# Fitting an antibody to a helix and loop on a nucleotidyltransferase domain

This site asks an antibody to handle two kinds of chemistry in a small space. Exposed hydrophobic side chains on a helix lie beside acidic groups and a loop bearing an arginine, so a binder has to cover a greasy patch while accommodating charges of both signs. The target is a nucleotidyltransferase domain-containing protein from Hyphomicrobiales, and the binder is an antibody Fv. All structures and binding effects here are computed from modelled interfaces, and none is measured.

Target sequence: MKPRRRVETTAVDTEKLVRTLKRLRPALEAEGVSRLVVFGSRATGTAGPQSDLDIAIDVVPEARFSILDLIGVEHLLTDATGISANAFMLRSLDAPFRAEVDRKGIAVF

Starting Fv: VH: QVQLVQSGAEVKKPGASVKVSCKAFGYTFTSHGMHWVRQAPGQGLEWVGWIQPESGMTRYAQKFQGRVTMTRDTSISTAYMELSRLRSDDTAVYYCARRGSRETNAMDSWGQGTMVTVSS VL: DIQMTQSPSSVSASVGDRVTIACQASQYVYDFLNWYQQRPGKAPQLLIYAITRLYSGVPSRFSGSGSGTDFTLTINSLQPEDFATYYCQQEFQLPVTFGGGTKLEIK

The two are predicted to dock like this:
């Protein structure tokens, strides 16, 4: 019995996702994004085909970044990955949730 | 200078629809989001929704969901708001308002307003 | 939804007076707090964004302060053109919401 094949496919899918997100860096930085972290099931390797893409972000100090800007980031992420994205401001997360993102998340940039 | 020019006043019966236009001048129309805000006579300001003209992406206040449609025509720099199944409490002045630059983000330029009166 | 509560609902004042208007958000809105002026029969105009930042062309007698959930608009040395209705507004969360307004009338 070789479960390694499923693990390797999941790792390749995560690697491909991260590469796609890294290619978005110039567009995301143009929106004021300074840090991008994948969390949730796609970071822990438990995602199914219908799982959302959970993203936490930081923004540069000079950007006045509101909910409408966050919705724009979700659009860029969804358009590029084909996966429904949920974006969150790291500064808006409560401390336990932010610690979970820091512990289990994948920092893209 | 930035200017938003709205279509003229409308008088409608309950159950009808209205479509208000907002033509933009003096800036790159697709670079700024457009809010729609209404004000019933003697009352405060109420957000109806927002459109991003580049993508056509919209967000609506929940109370208008299913009754409002925001669109735009980028070739003539014009935003539209259509409200259907009108009722008397939809009587209000409807404003378009440009979302400002990244630094500001606030509603930094407003149309003159369009009065929509719904009466039998 | 984030409720924005303004007080007072109206105030009478004289030219030269100092006026303060309070705005309270039902939840933390960070610096996504703006102020608008609406003169009778006119569209609103942006006065202050990000709590304290004066919009271009706004006279320095206007100032904004506060943090978190409690905010204040101050008008020093009131002028005749300042008699208007003032609205606070948050854009931290959707729906965008406005305070109920404060009508500033000449005494």
């Amino acid at each position: 019995m070789k479960p390694r094949r499923r693990v390797e496919t999941t790792a390749v899918d995560t690697e491909k996702l991260v590469r796609t997100l890294k290619r978005l860096r110039p567009a995301l930085e143009a929106e004021g994004v300074s840090r991008l972290v994948v969390f949730g099931s796609r970071a822990t390797g438990t995602a199914g085909p219908q799982s959302d893409l959970d993203i936490a972000i930081d923004v540069v100090p000079e950007a006045r970044f509101s909910i409408l800007d966050l919705i724009g980031v979700e659009h860029l992420l969804t358009d590029a990955t084909g996966i429904s994205a949920n974006a969150f401001m790291l500064r808006s997360l409560d401390a336990p949730f932010r610690a979970e993102v820091d512990r289990k998340g994948i920092a893209v940039f | 200078q930035v200017q938003l020019v709205q279509s003229g006043a409308e008088v409608k019966k309950p159950g009808a629809s209205v479509k208000v236009s907002c033509k933009a001048f003096g800036y790159t129309f697709t670079s700024h989001g457009m809010h729609w805000v209404r004000q019933a006579p003697g009352q405060g300001l109420e957000w109806v929704g927002w459109i991003q003209p580049e993508s056509g992406m919209t967000r609506y206040a929940q109370k208008f969901q299913g009754r409002v449609t925001m669109t735009r025509d980028t070739s003539i720099s014009t935003a539209y708001m259509e409200l259907s199944r009108l009722r008397s409490d939809d009587t209000a002045v409807y404003y378009c308002a440009r979302r400002g630059s990244r630094e500001t983000n606030a509603m930094d330029s407003w149309g003159q307003g369009t009065m929509v009166t719904v009466s039998s | 939804d984030i409720q924005m509560t303004q007080s007072p609902s109206s105030v009478s004042a004289s030219v030269g007076d100092r006026v303060t208007i309070a705005c309270q958000a039902s939840q933390y809105v960070y610096d996504f707090l703006n102020w608008y002026q609406q003169r009778p029969g006119k569209a609103p105009q942006l006065l202050i964004y990000a709590i304290t930042r004066l919009y271009s062309g706004v006279p320095s007698r206007f100032s904004g302060s506060g943090s978190g959930t409690d905010f204040t608009l101050t008008i020093n040395s009131l002028q005749p053109e300042d008699f208007a209705t003032y609205y606070c507004q948050q854009e931290f969360q959707l729906p965008v919401t406005f305070g109920g307004g404060t009508k500033l009338e000449i005494k």

Numbering runs sequentially along each chain and follows no antibody scheme. Binder residues are labelled heavy-chain or light-chain, and all others belong to the target.

In the starting model, heavy-chain W50, M57 and R59 and light-chain L94 cover the helical face formed by I67, L68, I71 and H75. CDR-H3 reaches E31 and D69, while light-chain F32 lies along the loop from R64 to S66.

## 1. Heavy-chain positions 102 and 105

The first mutant carries two CDR-H3 swaps, R to K at position 102 and N to K at position 105. The original arginine rests against E31 and forms salt bridges with E31 and D69. The asparagine lies against R64 and hydrogen-bonds to its backbone and to D69.

Computed binding goes up, and this mutant becomes the current lead. Heavy-chain K102 keeps the E31 bridge and bonds to the backbone of A30, while heavy-chain K105 keeps the R64 contacts and forms a salt bridge with D69. Nearby, heavy-chain W50 reaches I71, and heavy-chain E103 and light-chain D31 add contacts with R64. Giving each acid its own lysine may help, but neither swap can be credited alone.

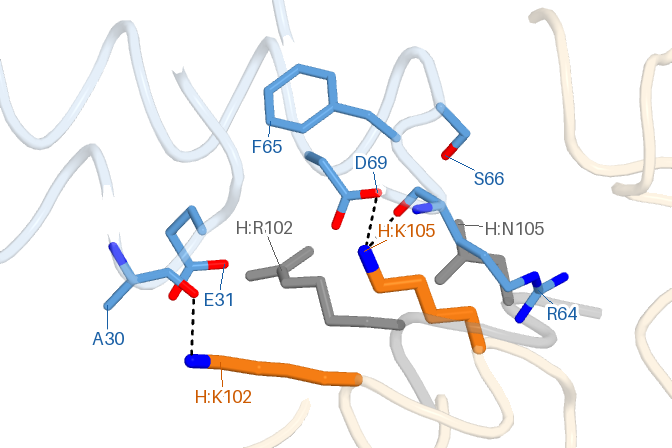
Heavy-chain R to K at position 102 and N to K at position 105, with old side chains gray, new ones orange, and target residues including A30, E31, R64 and D69 blue. Dashes in these pictures mark polar contacts in a single prediction; the description keeps to bonds found in a majority of the models.

## 2. Heavy-chain position 57

In CDR-H2, the swap is M to L at position 57, where methionine lies across I71 and H75.

The modelled interface is about as good as before, so the current lead stays. Leucine touches the same residues and seems an adequate hydrophobic substitute. Elsewhere, heavy-chain K102 loses its bond to A30.

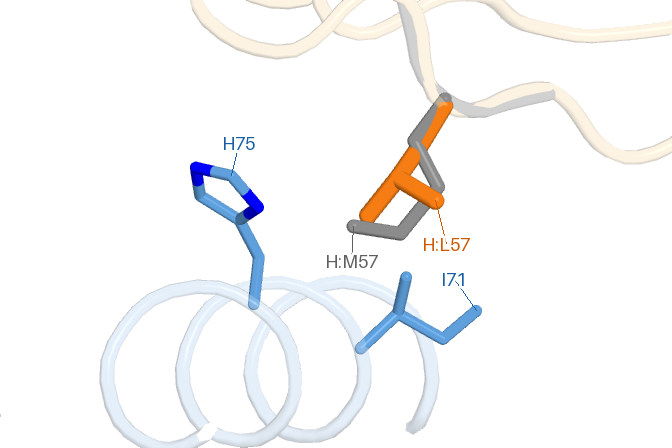
Heavy-chain M to L at position 57, beside target I71 and H75.

## 3. Light-chain position 31

Next comes D to N at position 31 in CDR-L1. The aspartate sits against R64, holding it with a salt bridge and a backbone hydrogen bond.

This mutant is predicted to bind more weakly and is dropped. Asparagine retains only the backbone bond, and light-chain E91 and F92 lose their backbone bonds to S66 and I67. Since the amide is nearly the same size as the acid, the missing charge is the likely cause.

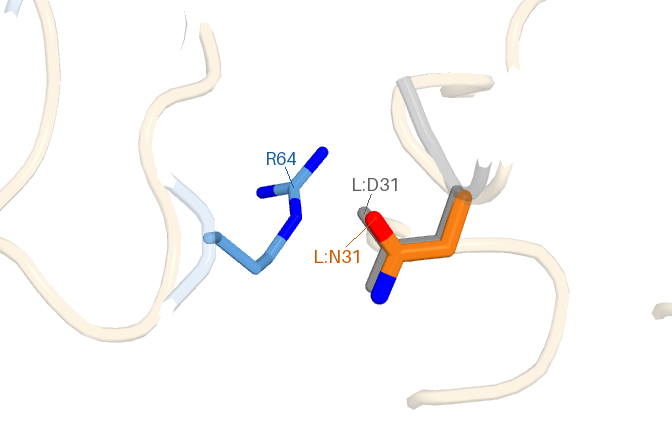
Light-chain D to N at position 31, facing target R64.

## 4. Heavy-chain position 59 and light-chain position 32

This mutant combines heavy-chain R to S at position 59 with light-chain F to N at position 32. The arginine leans on I71, and the phenylalanine spans R64, F65 and S66.

Computed binding falls steeply, and neither swap is kept. The complex cannot be placed with confidence, so there are no new contacts to interpret. Shrinking both side chains plausibly removes support from helix and loop together, though their shares cannot be separated here.

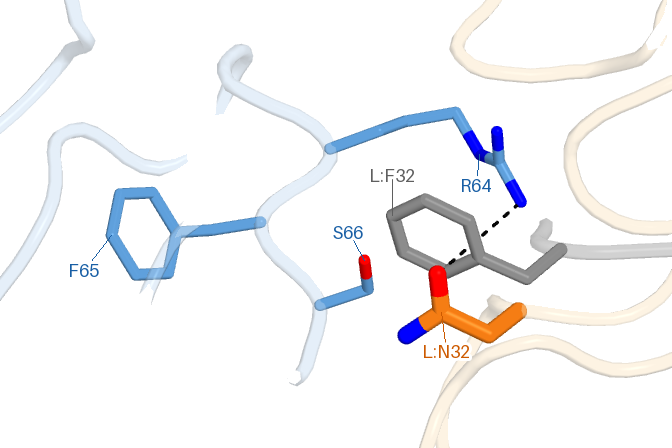
Light-chain F to N at position 32, with target R64, F65 and S66.

## 5. Light-chain position 92

The swap is F to N at position 92 in CDR-L3, a residue whose backbone hydrogen-bonds to the backbone of I67.

Predicted binding holds level, leaving the current lead in place. Asparagine only grazes I67, and light-chain E91 trades its bond to S66 for a packing contact. Heavy-chain W50 slips off I71, and light-chain D31 loses its packing against R64. The phenyl ring apparently contributes little.

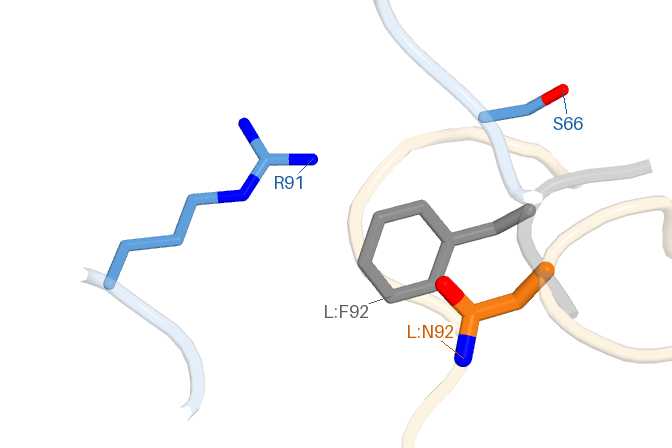
Light-chain F to N at position 92, shown with target S66 and R91.

## 6. Heavy-chain position 57

M to Y at position 57 replaces the methionine over I71 and H75 with an aromatic ring.

The modelled interface deteriorates, and methionine stays. Tyrosine touches H75 but no longer I71. Its large, rigid ring probably fits this stretch of helix less comfortably than an aliphatic side chain does.

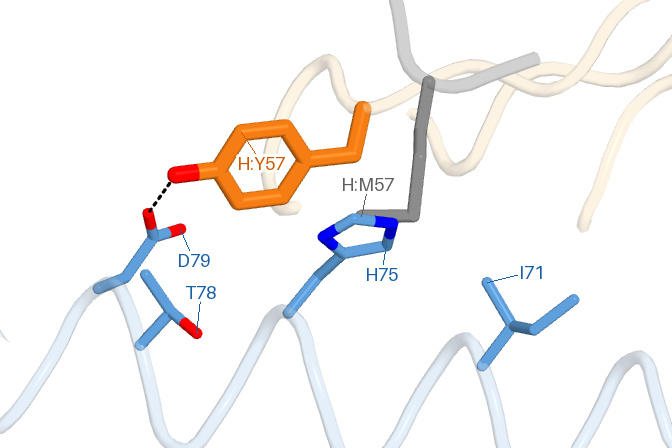
Heavy-chain M to Y at position 57, near target I71, H75, T78 and D79.

## 7. Light-chain position 31

With D to F at position 31, the aspartate paired with R64 gives way to a hydrophobic ring.

Computed binding goes down, so the swap is discarded. Phenylalanine rests on R64 without the salt bridge or backbone bond. Like charges also draw close, with light-chain R53 near R64 and light-chain E91 near D69, and the heavy chain loses contacts with A30, R64 and I71. As with asparagine, the result suggests that the negative charge is useful in this lead.

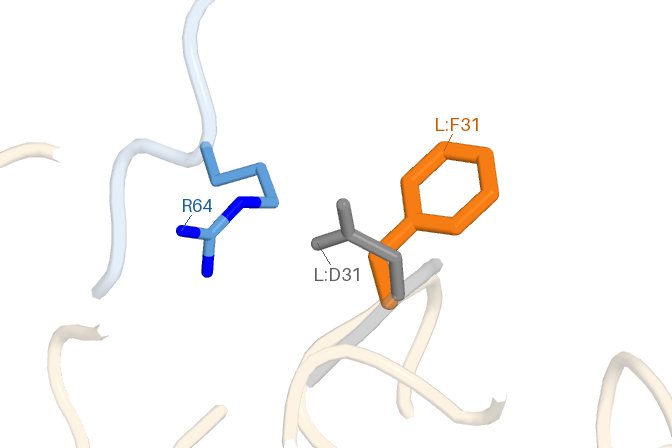
Light-chain D to F at position 31, next to target R64.

## 8. Heavy-chain positions 57 and 105

Here M to V at position 57 accompanies K to Y at position 105. The methionine covers I71 and H75. The lysine lies against R64 and D69, bonding to the backbone of the first and pairing with the charge of the second.

There is no appreciable change in computed binding, and the current lead stands. Valine reaches only H75. Tyrosine still lies against R64 and D69, with a hydrogen bond to D69 replacing the salt bridge, and heavy-chain K102 gains a backbone bond to R64. Both swaps may be tolerated, or one may offset the other.

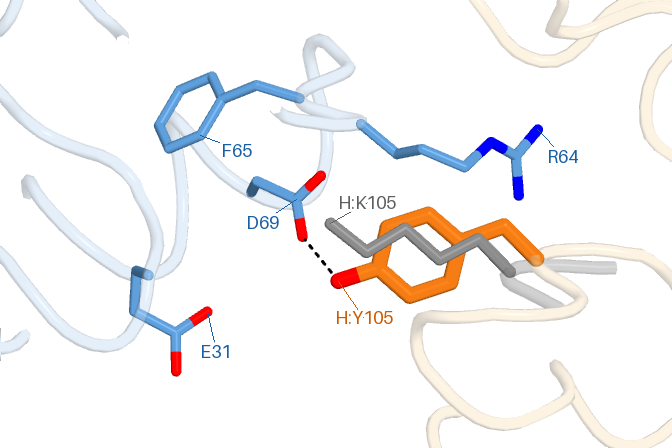
Heavy-chain K to Y at position 105, among target E31, R64, F65 and D69.

## 9. Light-chain position 96

In CDR-L3, V to F at position 96 replaces a valine that has no consistent contact with the target.

The mutant is predicted to bind more tightly and takes over as the current lead. Phenylalanine reaches I67 and L68, probably burying hydrophobic surface that valine is too short to cover. That appears to outweigh the loss of the heavy-chain W50 contact with I71 and of the packing and backbone bond between light-chain D31 and R64.

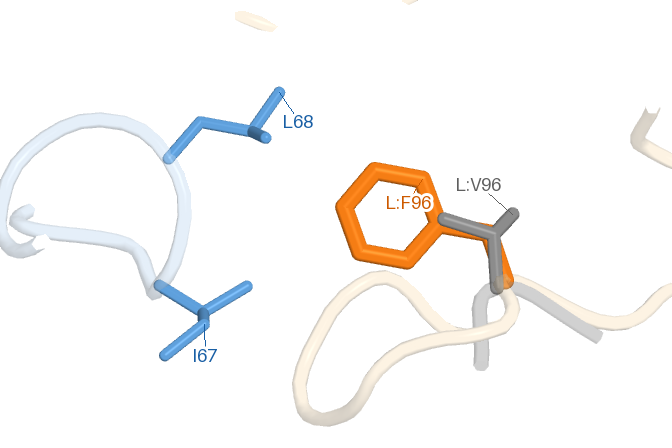
Light-chain V to F at position 96, with target I67 and L68.

## 10. Heavy-chain position 57

M to L at position 57 returns, now in a lead carrying light-chain F96. The methionine still touches I71 and H75.

This time the modelled interface improves, and leucine joins the current lead. It touches the same residues, so the contacts do not explain the gain. A less flexible side chain may suit a subtly different seating on the helix. Compared with mutant 2, this shows how a swap's predicted value can depend on its background.

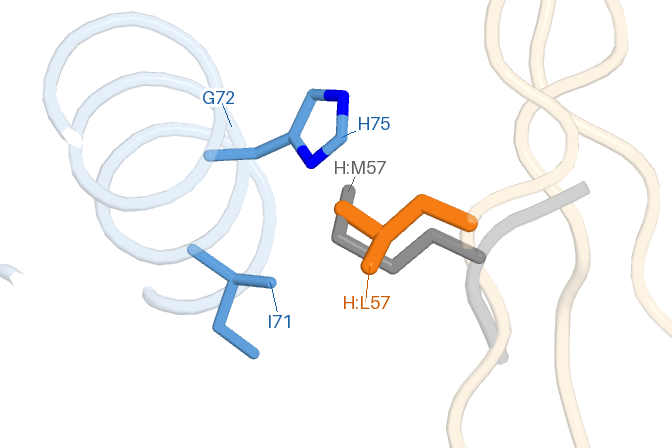
Heavy-chain M to L at position 57, alongside target I71, G72 and H75.

## 11. Heavy-chain position 35

The swap in CDR-H1 is H to W at position 35, where histidine just brushes L68.

Computed binding drops sharply, and histidine is retained. Tryptophan does press against L68, and heavy-chain K105 adds packing with D69, so the target contacts give no reason for the drop. This position usually lies near the junction of the two variable domains, where a bulky indole could crowd the antibody's own residues.

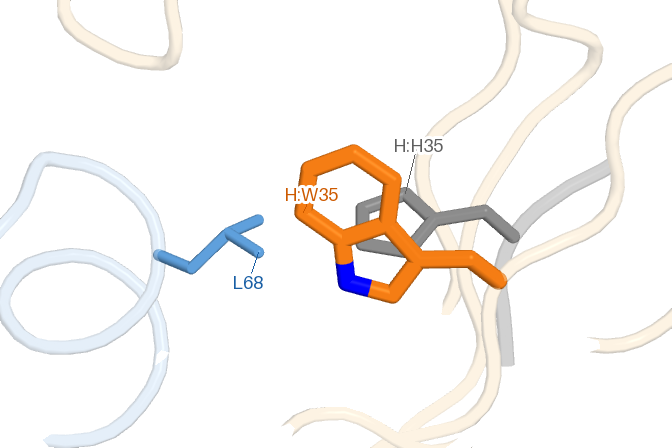
Heavy-chain H to W at position 35, beside target L68.

## 12. Light-chain position 32

F to N at position 32 now appears alone, replacing the ring that spans R64, F65 and S66.

Weaker binding is predicted, and the current lead is unchanged. Asparagine makes only glancing contact with R64 and S66, apparently giving up the ring's packing with nothing in return. This swap could therefore account for part of the decline in mutant 4.

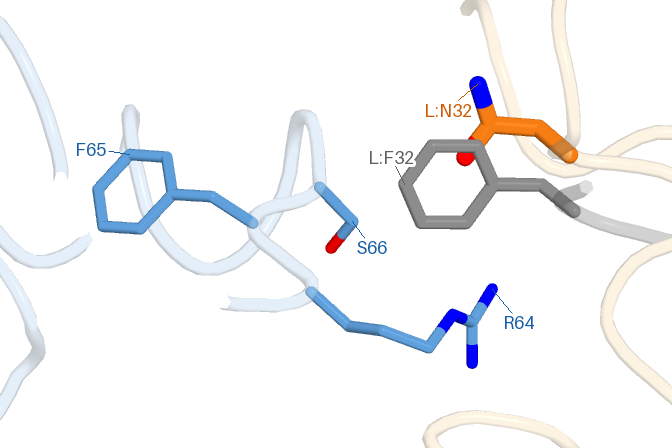
Light-chain F to N at position 32, by target R64, F65 and S66.

## 13. Heavy-chain position 105

K to R at position 105 exchanges one cation for another. The lysine touches R64, bonds to its backbone and forms a salt bridge with D69.

Computed binding stays much the same, so lysine remains. Arginine bridges both E31 and D69 and still touches R64, but lacks the backbone bond. Heavy-chain K102 releases A30 and gains contacts with E31, G32 and R64. The polar network seems to rearrange without becoming more favorable.

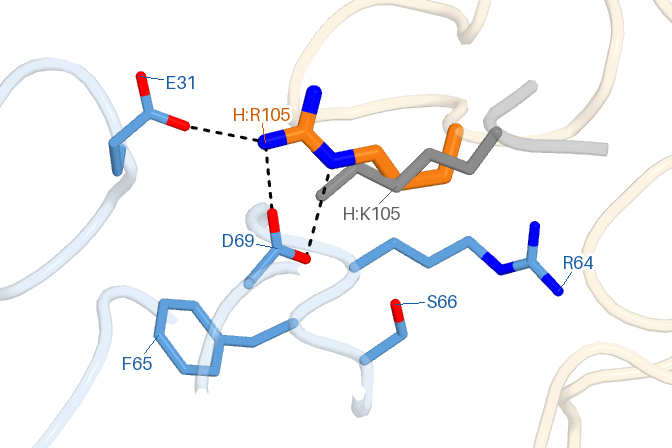
Heavy-chain K to R at position 105, with target residues including E31, R64 and D69.

## 14. Heavy-chain position 50 and light-chain position 93

This mutant pairs heavy-chain W to F at position 50 with light-chain Q to F at position 93. The tryptophan sits on L68, and the glutamine skims I67.

The modelled interface deteriorates, and both swaps are set aside. Heavy-chain F50 still meets L68, light-chain F93 finds no lasting contact, and light-chain E91 loses a salt bridge with R64. The smaller ring or the lost bridge could be responsible, but neither swap is isolated.

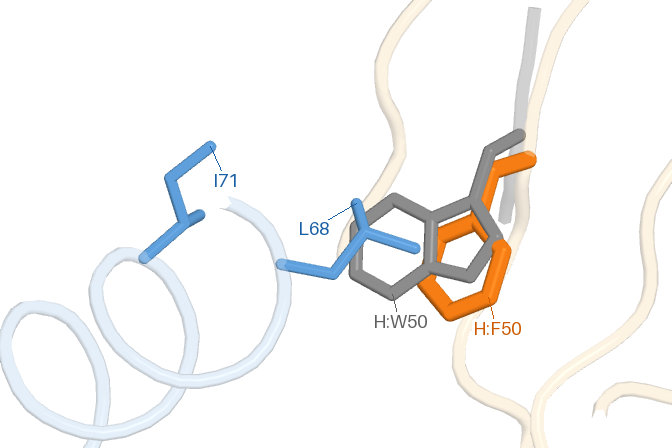
Heavy-chain W to F at position 50, near target L68 and I71.

## 15. Heavy-chain position 99 and light-chain position 31

Heavy-chain R to H at position 99 comes with light-chain D to S at position 31. The arginine hydrogen-bonds to S66, lies against L68 and forms a salt bridge with D69. In this lead, the aspartate has only marginal contact with R64.

Computed binding goes down, and the pair is not kept. Histidine preserves only the L68 contact, while serine remains at the fringe of R64. Losing the arginine's polar bonds is the likelier cause, although removing the aspartate's charge may contribute.

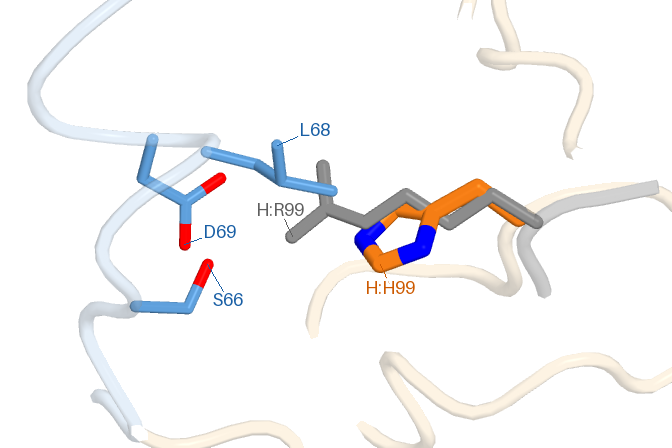
Heavy-chain R to H at position 99, with target S66, L68 and D69.

## 16. Light-chain position 32

F to E at position 32 puts an acid in place of the ring covering R64, F65 and S66.

The mutant is predicted to bind about as tightly, so the current lead keeps phenylalanine. Glutamate gives up the packing but forms a salt bridge with R64. That probably supplies the compensation that the shorter, neutral asparagine lacks.

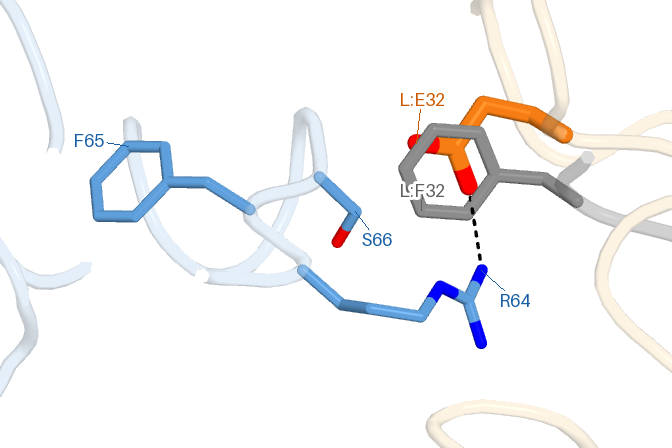
Light-chain F to E at position 32, opposite target R64, F65 and S66.

## What this target wants from a binder

The best design overall is mutant 10, which is predicted to bind far more tightly than the start, with moderate confidence in its modelled interface. It carries heavy-chain L57, K102 and K105 and light-chain F96.

Final Fv: VH: QVQLVQSGAEVKKPGASVKVSCKAFGYTFTSHGMHWVRQAPGQGLEWVGWIQPESGLTRYAQKFQGRVTMTRDTSISTAYMELSRLRSDDTAVYYCARRGSKETKAMDSWGQGTMVTVSS VL: DIQMTQSPSSVSASVGDRVTIACQASQYVYDFLNWYQQRPGKAPQLLIYAITRLYSGVPSRFSGSGSGTDFTLTINSLQPEDFATYYCQQEFQLPFTFGGGTKLEIK

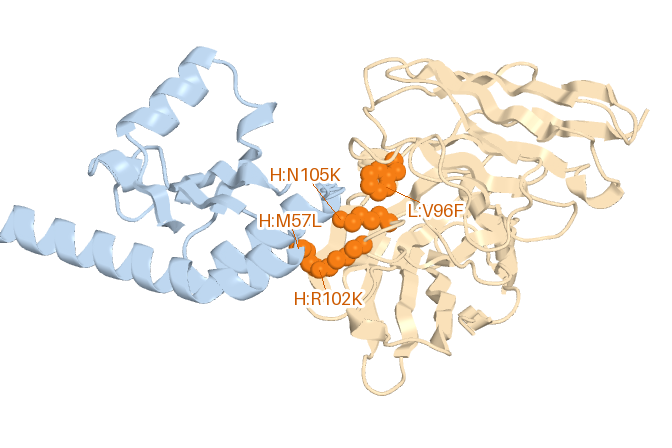
The whole final complex, with the target pale blue, the binder pale orange and side chains that differ from the start as orange spheres.

Along the helix, the predictions favor hydrophobic cover of a suitable size. Light-chain F96 and L94 and heavy-chain W50 cover I67 and L68, while heavy-chain L57 lies over I71 and H75, flanked by heavy-chain R59 and S55.

Near E31 and D69, they favor long hydrogen-bond donors, with arginine at heavy-chain 99 and lysines at heavy-chain 102 and 105. The last of these also accepts arginine and, in one double mutant, tyrosine. The R64 loop is served about equally by a phenyl ring or a glutamate at light-chain 32, with acids retained at light-chain 31 and 91.

The predictions argue against tryptophan at heavy-chain 35, tyrosine at heavy-chain 57, asparagine at light-chain 32 and neutral replacements at light-chain 31. Shrinking heavy-chain W50, R59 or R99 also looks unfavorable, though that evidence comes only from paired swaps.